# Shaping a nanobody against a Rhodococcus ParB domain protein

The target is a Rhodococcus protein containing a centromere-binding protein ParB C-terminal domain. The site spans a helical surface, an N-terminal strand and a loop near the C-terminus.

Target sequence: MAARSESAKHPGDEPQQRKVLLSVDDDLKTRMKWTIEHTRARTGITTQQMFIRVAIEDLCLKLEKQYNGGKPFPKPADARTR

Starting nanobody: DVQLVESGGGLVQPGGSLRLSCAASGFTSSNYAIGWFRQAPGKEREFIGAIRWSGPNRYYAVSEKGRFTISRDNSKNTLYLQMNSLRPEDTAVYYCAADTEFLISLFLGKADYWGQGTLVTVSS

Every structure and every effect on binding described here is computed rather than measured. Numbering runs sequentially along each chain and follows no antibody scheme. Each step modifies the incumbent, the best design so far.

## The binding loops and the helical surface

Step 1. What does S30N+S54M+I104M, one change in each binding loop (CDR), do to a starting design with no reliably modelled contacts?

Result: The combination is predicted to be harmful. The nanobody still has no dependable placement, so contacts cannot explain why.

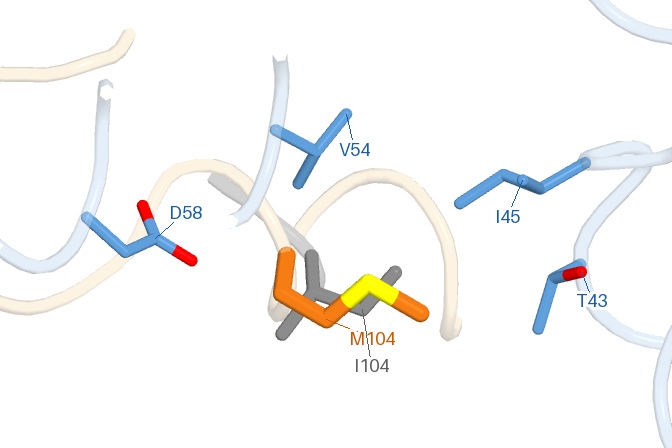
I104M near target Thr43, Ile45, Val54 and Asp58, with the old side chain gray, the new one orange and target residues blue. Only one of the repeated predictions is pictured each time, with dashes for its possible hydrogen bonds; the discussion ignores those that don't recur across predictions.

Step 2. What about F107L, which replaces a CDR3 aromatic ring that has no established partners?

Result: This change is predicted to be harmful. The docking remains uncertain, as does the cause.

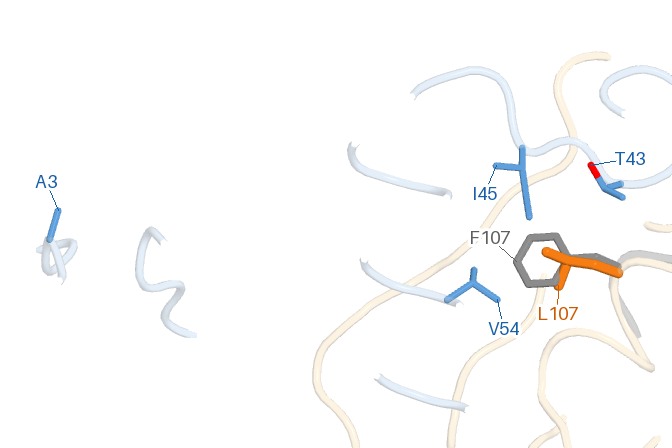
F107L near target Ala3, Thr43, Ile45 and Val54.

Step 3. How does the unplaced starting design respond to N31S+I104L+L108I, in CDR1 and CDR3?

Result: Predicted to be helpful, these changes form the new incumbent. Binder Ser31 hydrogen-bonds to target Glu64 and the Gly70 backbone. The backbone of binder Leu104 bonds to target Asp58, and binder Ile108 rests against target Thr43. Anchoring two loops may settle the nanobody, though no single change can take the credit.

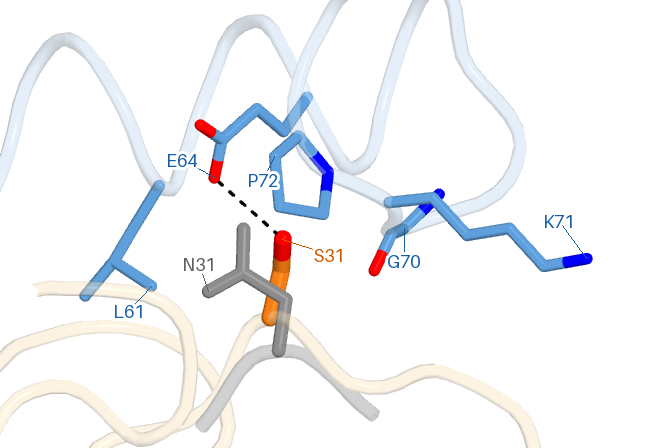
N31S near target Leu61, Glu64, Gly70 and Pro72.

## CDR1 and CDR2 at the target's loop and strand

Step 4. Binder Ser31 holds target Glu64 and Gly70, binder Asn57 hydrogen-bonds to target Glu57, and binder Arg58 pairs backbones with target Glu6. What follows from S31K+N57R+R58I?

Result: The set is predicted to be very harmful, and the docking becomes unreliable. Long side chains may fit poorly where short ones make hydrogen bonds, even when their charge complements the target.

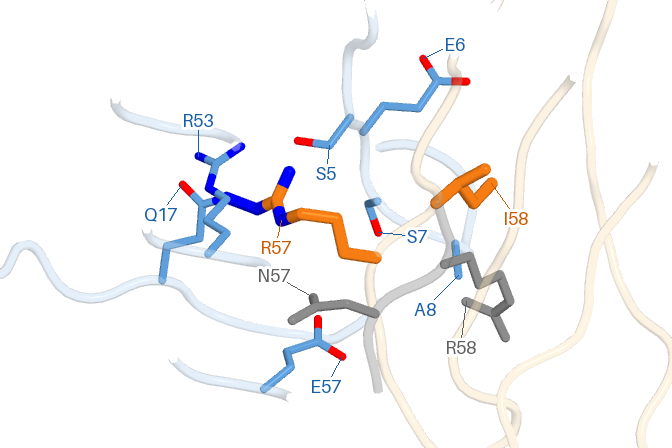
R58I+N57R near target Glu6, Ser7, Arg53 and Glu57.

Step 5. How does T28N+N57Y+R58Y fare, replacing the same CDR2 pair along with binder Thr28, which has no lasting contact?

Result: It is predicted to be harmful, leaving no trustworthy placement. Two adjacent rings may crowd the target's strand.

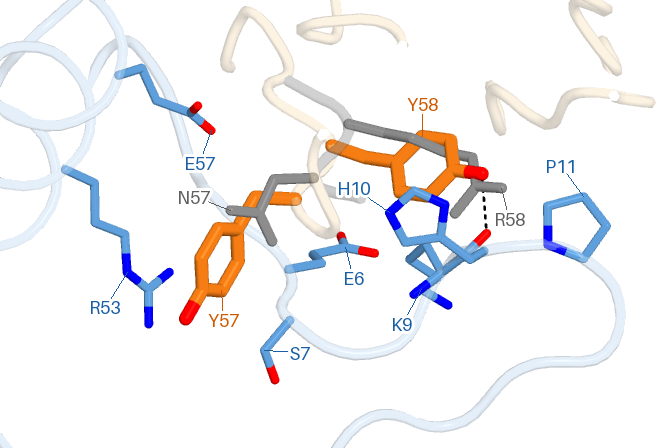
R58Y+N57Y near target Glu6, Ser7, Arg53 and Glu57.

Step 6. What does S31H do alone, where binder Ser31 bonds to target Glu64 and Gly70?

Result: Histidine is predicted to be very harmful. No convincing complex remains, perhaps because the ring is too bulky to let CDR1 approach the target's loop.

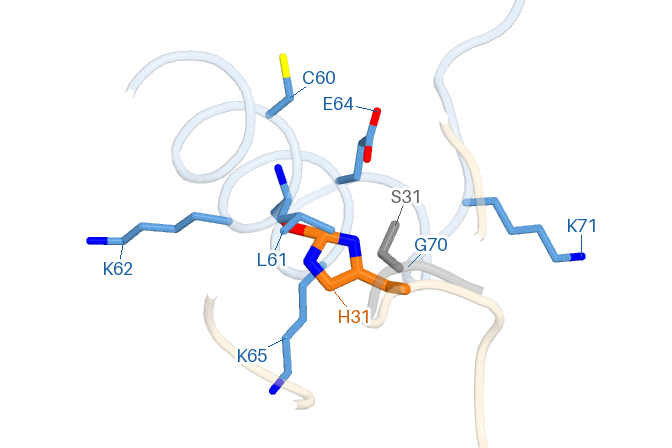
S31H near target Leu61, Glu64, Lys65 and Gly70.

Step 7. Besides those Ser31 bonds, binder Ser54 lies against target Pro72, and binder Thr100 grazes target Lys65. What comes of S31N+S54N+T100D?

Result: Together they are predicted to be very harmful. The nanobody loses its defined position, and the contacts do not reveal which change is responsible.

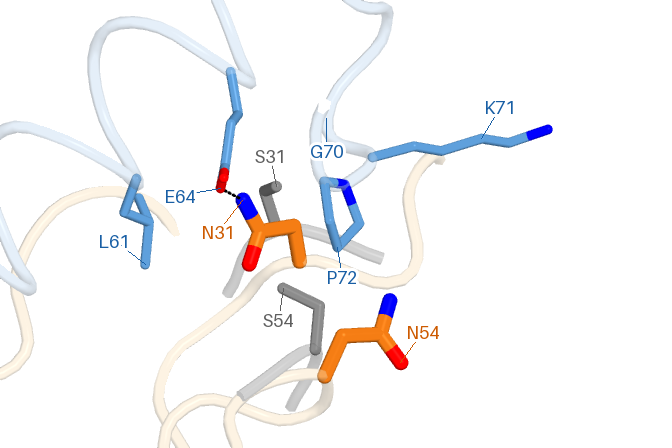
S31N+S54N near target Glu64, Gly70 and Pro72.

## Along the target's central helix

Step 8. Binder Leu103 leans on target Glu57 while its backbone bonds to target Asp58. What is the effect of L103F?

Result: The swap is predicted to be harmful, and the placement turns uncertain. A larger, rigid side chain may push the CDR3 backbone away from the helix.

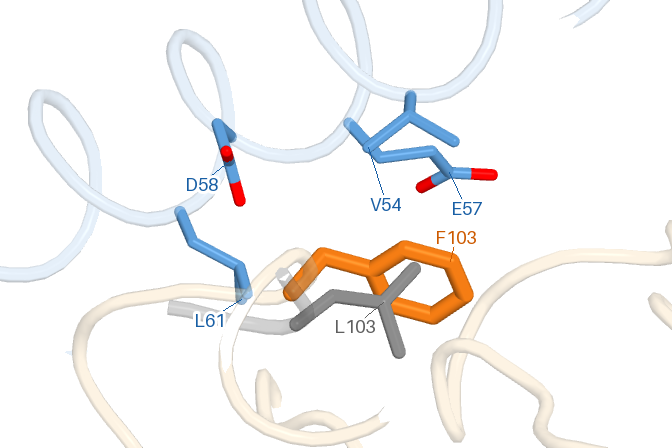
L103F near target Val54, Glu57, Asp58 and Leu61.

Step 9. Binder Ser31 bonds to target Glu64 and Gly70, binder Ala33 has no steady partner, and binder Pro56 brushes target Ser7. What does S31N+A33P+P56R bring?

Result: The trio is predicted to be helpful and is carried forward. Binder Asn31 keeps a bond to target Glu64 and meets target Pro72, while binder Pro33 covers target Leu61. Binder Arg56 reaches the target's Gly12 backbone and Pro15. Binder Arg52 loses a salt bridge to target Glu64, and binder Ser54 leaves target Pro72.

The new nonpolar packing may help outweigh those losses. S31N also appears in step 7, so the accompanying changes evidently matter.

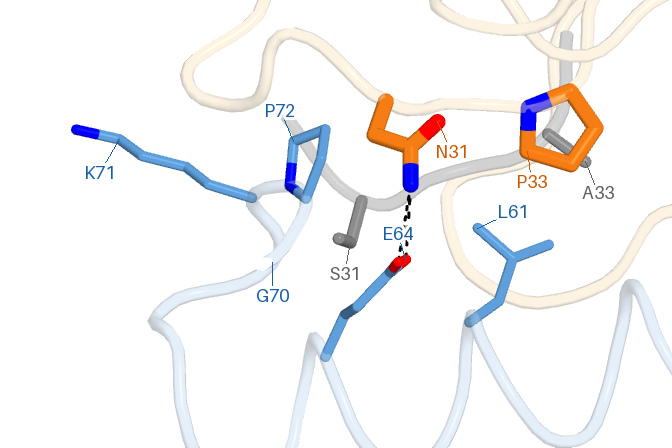
S31N+A33P near target Leu61, Glu64, Gly70 and Pro72.

Step 10. Binder Leu103 and Leu104 both offer backbone bonds to target Asp58, and binder Ile108 skims target Arg42 and Thr43. How does L103F+L104G+I108R compare?

Result: This set is predicted to be very harmful, with no dependable docking. Glycine may loosen the loop, and the arginine may be repelled by target Arg42.

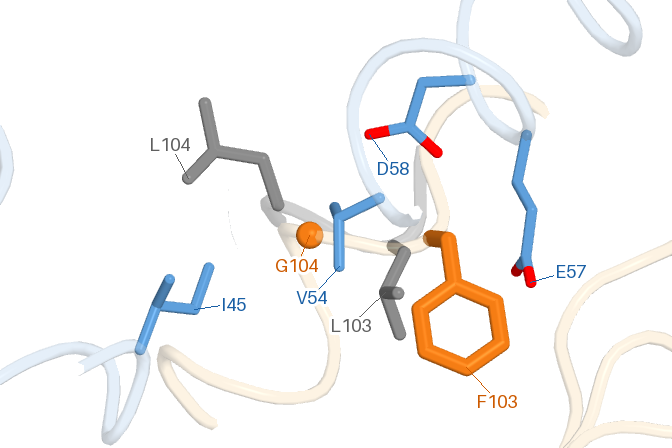
L103F+L104G near target Ile45, Val54, Glu57 and Asp58.

Step 11. Binder Glu101 forms a salt bridge with target Lys65, while binder Phe102 and Leu104 engage target Asp58. What happens with E101W+F102N+L104M?

Result: These changes are predicted to be very harmful. The complex becomes ill-defined, plausibly because a charge pair and aromatic packing disappear together.

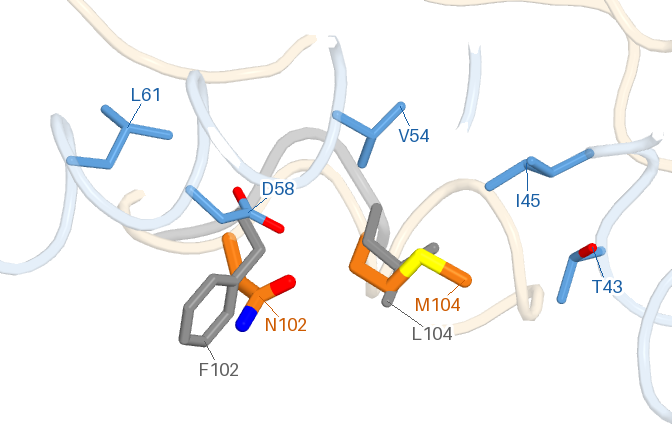
L104M+F102N near target Ile45, Val54, Asp58 and Leu61.

Step 12. Binder Ser30 just reaches target Pro72, binder Pro33 covers target Leu61, and binder Lys110 has no regular partner. What does S30D+P33A+K110R do?

Result: It is predicted to be very harmful. Binder Asp30 and Ala33 make no lasting contact, and binder Arg110 sits near the similarly charged target Arg42. Repulsion and lost proline packing may both contribute, although binder Asn31 now touches target Leu61.

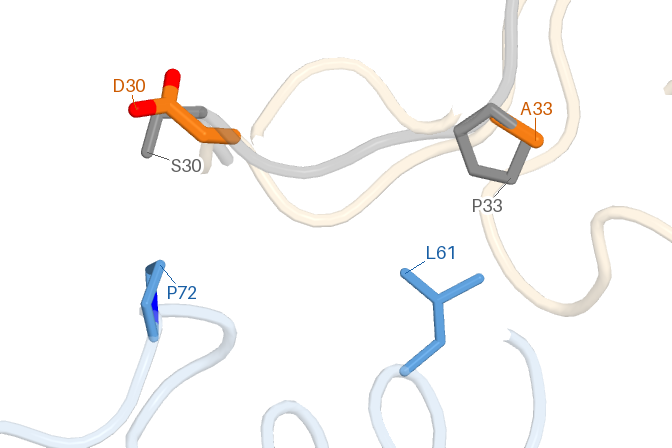
S30D+P33A near target Leu61 and Pro72.

Step 13. Binder Asn57 lightly touches target Pro15 and Glu57, and the binder's Leu103 and Leu104 backbones hold target Asp58. What about N57E+L103H+L104S?

Result: The combination is predicted to be very harmful and cannot be placed reliably. The new glutamate may repel target Glu57, and polar replacements for the leucines may unsettle CDR3.

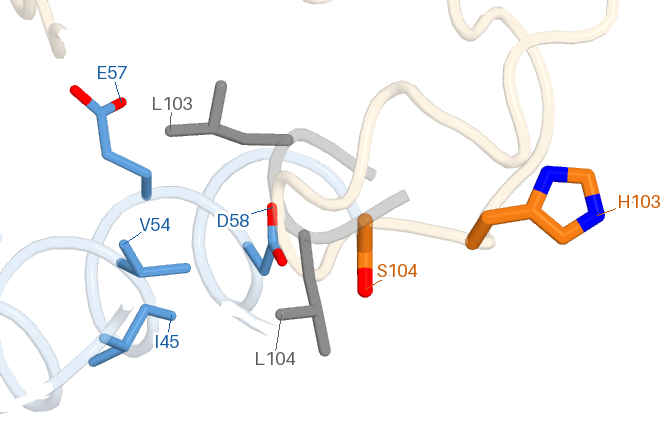
L103H+L104S, laid onto the earlier design's pose, near target Ile45, Val54, Glu57 and Asp58.

## Around target Val54 and Leu61

Step 14. Binder Ser29 bonds to the target's Gly70 backbone, binder Arg58 forms a salt bridge with target Glu6, and binder Phe107 sits on target Ile45 and Val54. How does S29P+R58K+F107I fare?

Result: Jointly the changes are predicted to be very harmful, leaving the docking unresolved. They may weaken three separate anchors at once.

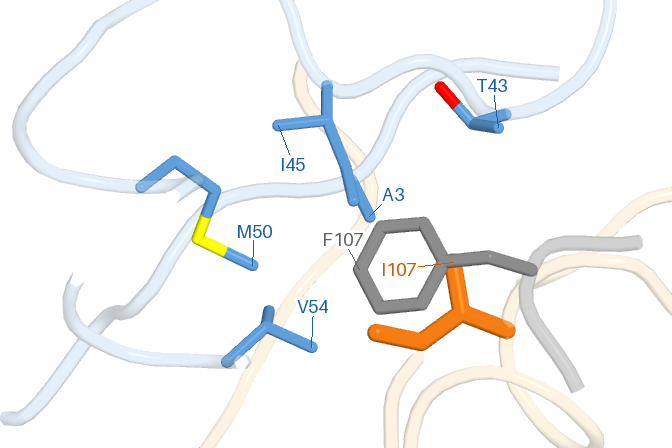
F107I near target Ala3, Ile45, Met50 and Val54.

Step 15. Binder Arg52 forms a salt bridge with target Glu57 and lies against target Leu61. What follows from R52I?

Result: Isoleucine is predicted to be very helpful and joins the incumbent. It gives up the salt bridge but keeps the contact with target Leu61. Binder Ser30 and Asn31 gain backbone bonds to target Gly70, while binder Glu101 stops packing against target Lys65. A compact nonpolar side chain probably suits the target's leucine better and lets CDR1 settle closer.

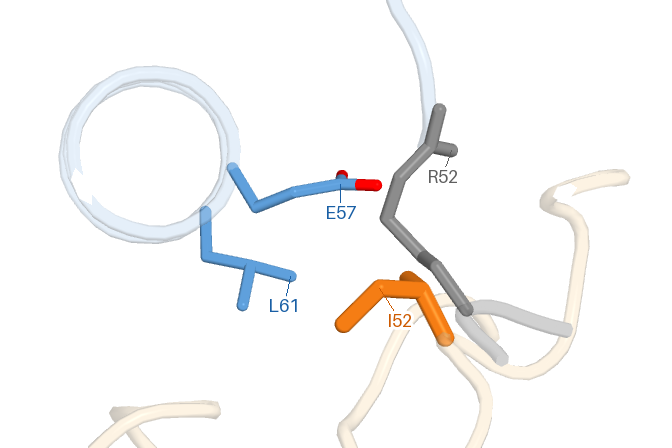
R52I near target Glu57 and Leu61.

Step 16. Binder Ile52 touches target Leu61, binder Leu103 engages target Glu57 and Asp58, and binder Phe107 spans target Ala3, Ile45 and Val54. What does I52L+L103F+F107L bring?

Result: The set is predicted to be very harmful. Binder Leu52, Phe103 and Ser54 gain contacts with target Glu57, Val54 and Pro72, respectively, but binder Leu107 retains only target Val54. The added packing apparently fails to make up for the missing ring, though the three effects are not separated here.

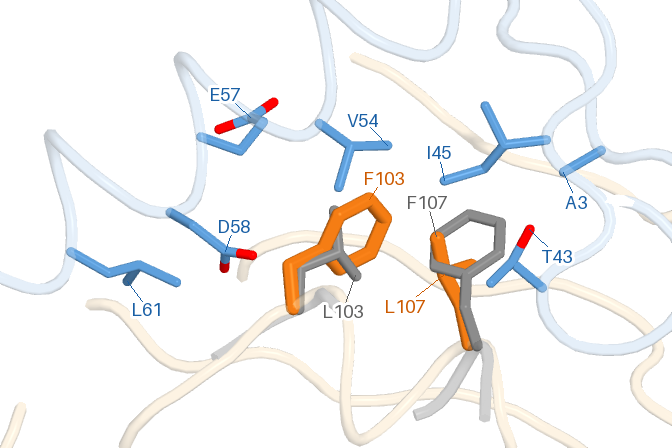
L103F+F107L near target Ala3, Ile45, Val54 and Glu57.

Step 17. What does F107I do alone, where binder Phe107 covers target Ala3, Ile45 and Val54?

Result: This change is predicted to be harmful. Binder Ile107 only grazes target Thr43, Met50 and Val54. Together with step 2, this suggests that the patch needs the ring's breadth as well as its nonpolar character.

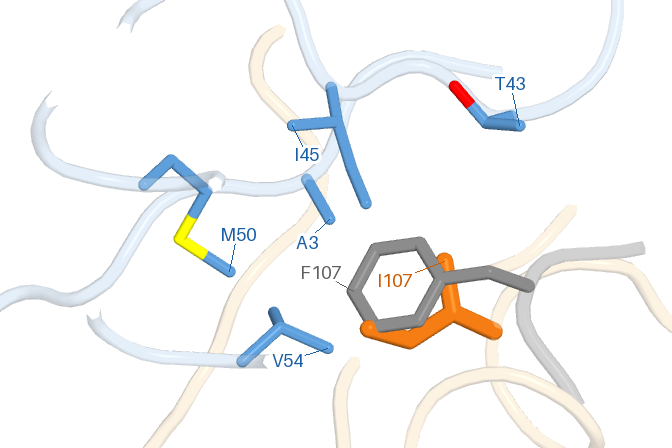
F107I near target Ala3, Thr43, Ile45, Met50 and Val54.

## The whole interface

The best design comes from step 15 and carries A33P+R52I+P56R+I104L+L108I, with position 31 back at asparagine. It is predicted to bind far better than the start, through an interface modelled with moderate confidence.

Final nanobody: DVQLVESGGGLVQPGGSLRLSCAASGFTSSNYPIGWFRQAPGKEREFIGAIIWSGRNRYYAVSEKGRFTISRDNSKNTLYLQMNSLRPEDTAVYYCAADTEFLLSLFIGKADYWGQGTLVTVSS

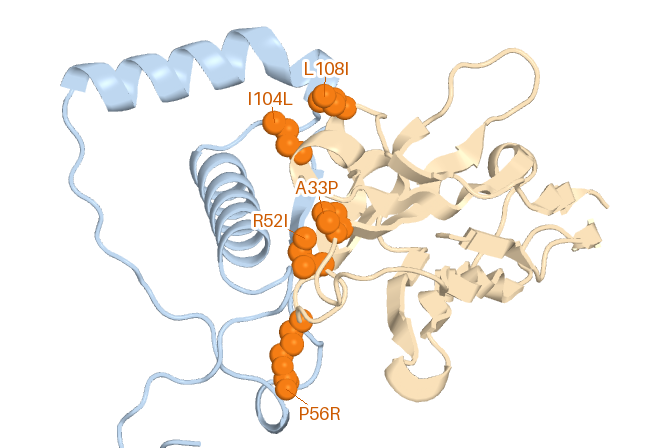
The final complex, with the target pale blue, the binder pale orange and side chains that differ from the start as orange spheres.

The predictions favor closely fitted nonpolar side chains on the binder: compact Pro33 and Ile52 over target Leu61, aromatic Phe107 across target Ala3, Ile45 and Val54, and leucine rather than phenylalanine at 103.

Around these, they favor polar anchors. A small hydrogen-bonding residue at binder position 31, serine or asparagine, meets target Glu64, and acidic binder Glu101 pairs with target Lys65. The CDR1 and CDR3 backbones hold target Gly70 and Asp58, respectively. Binder Arg58, Tyr60 and Val62 pair backbones with target Glu6, Arg4 and Ala2, although no step tests the latter two pairs.

The predictions argue against bulk at binder position 31, smaller aliphatic residues at 107 and, less certainly, like charges facing target Arg42 or Glu57.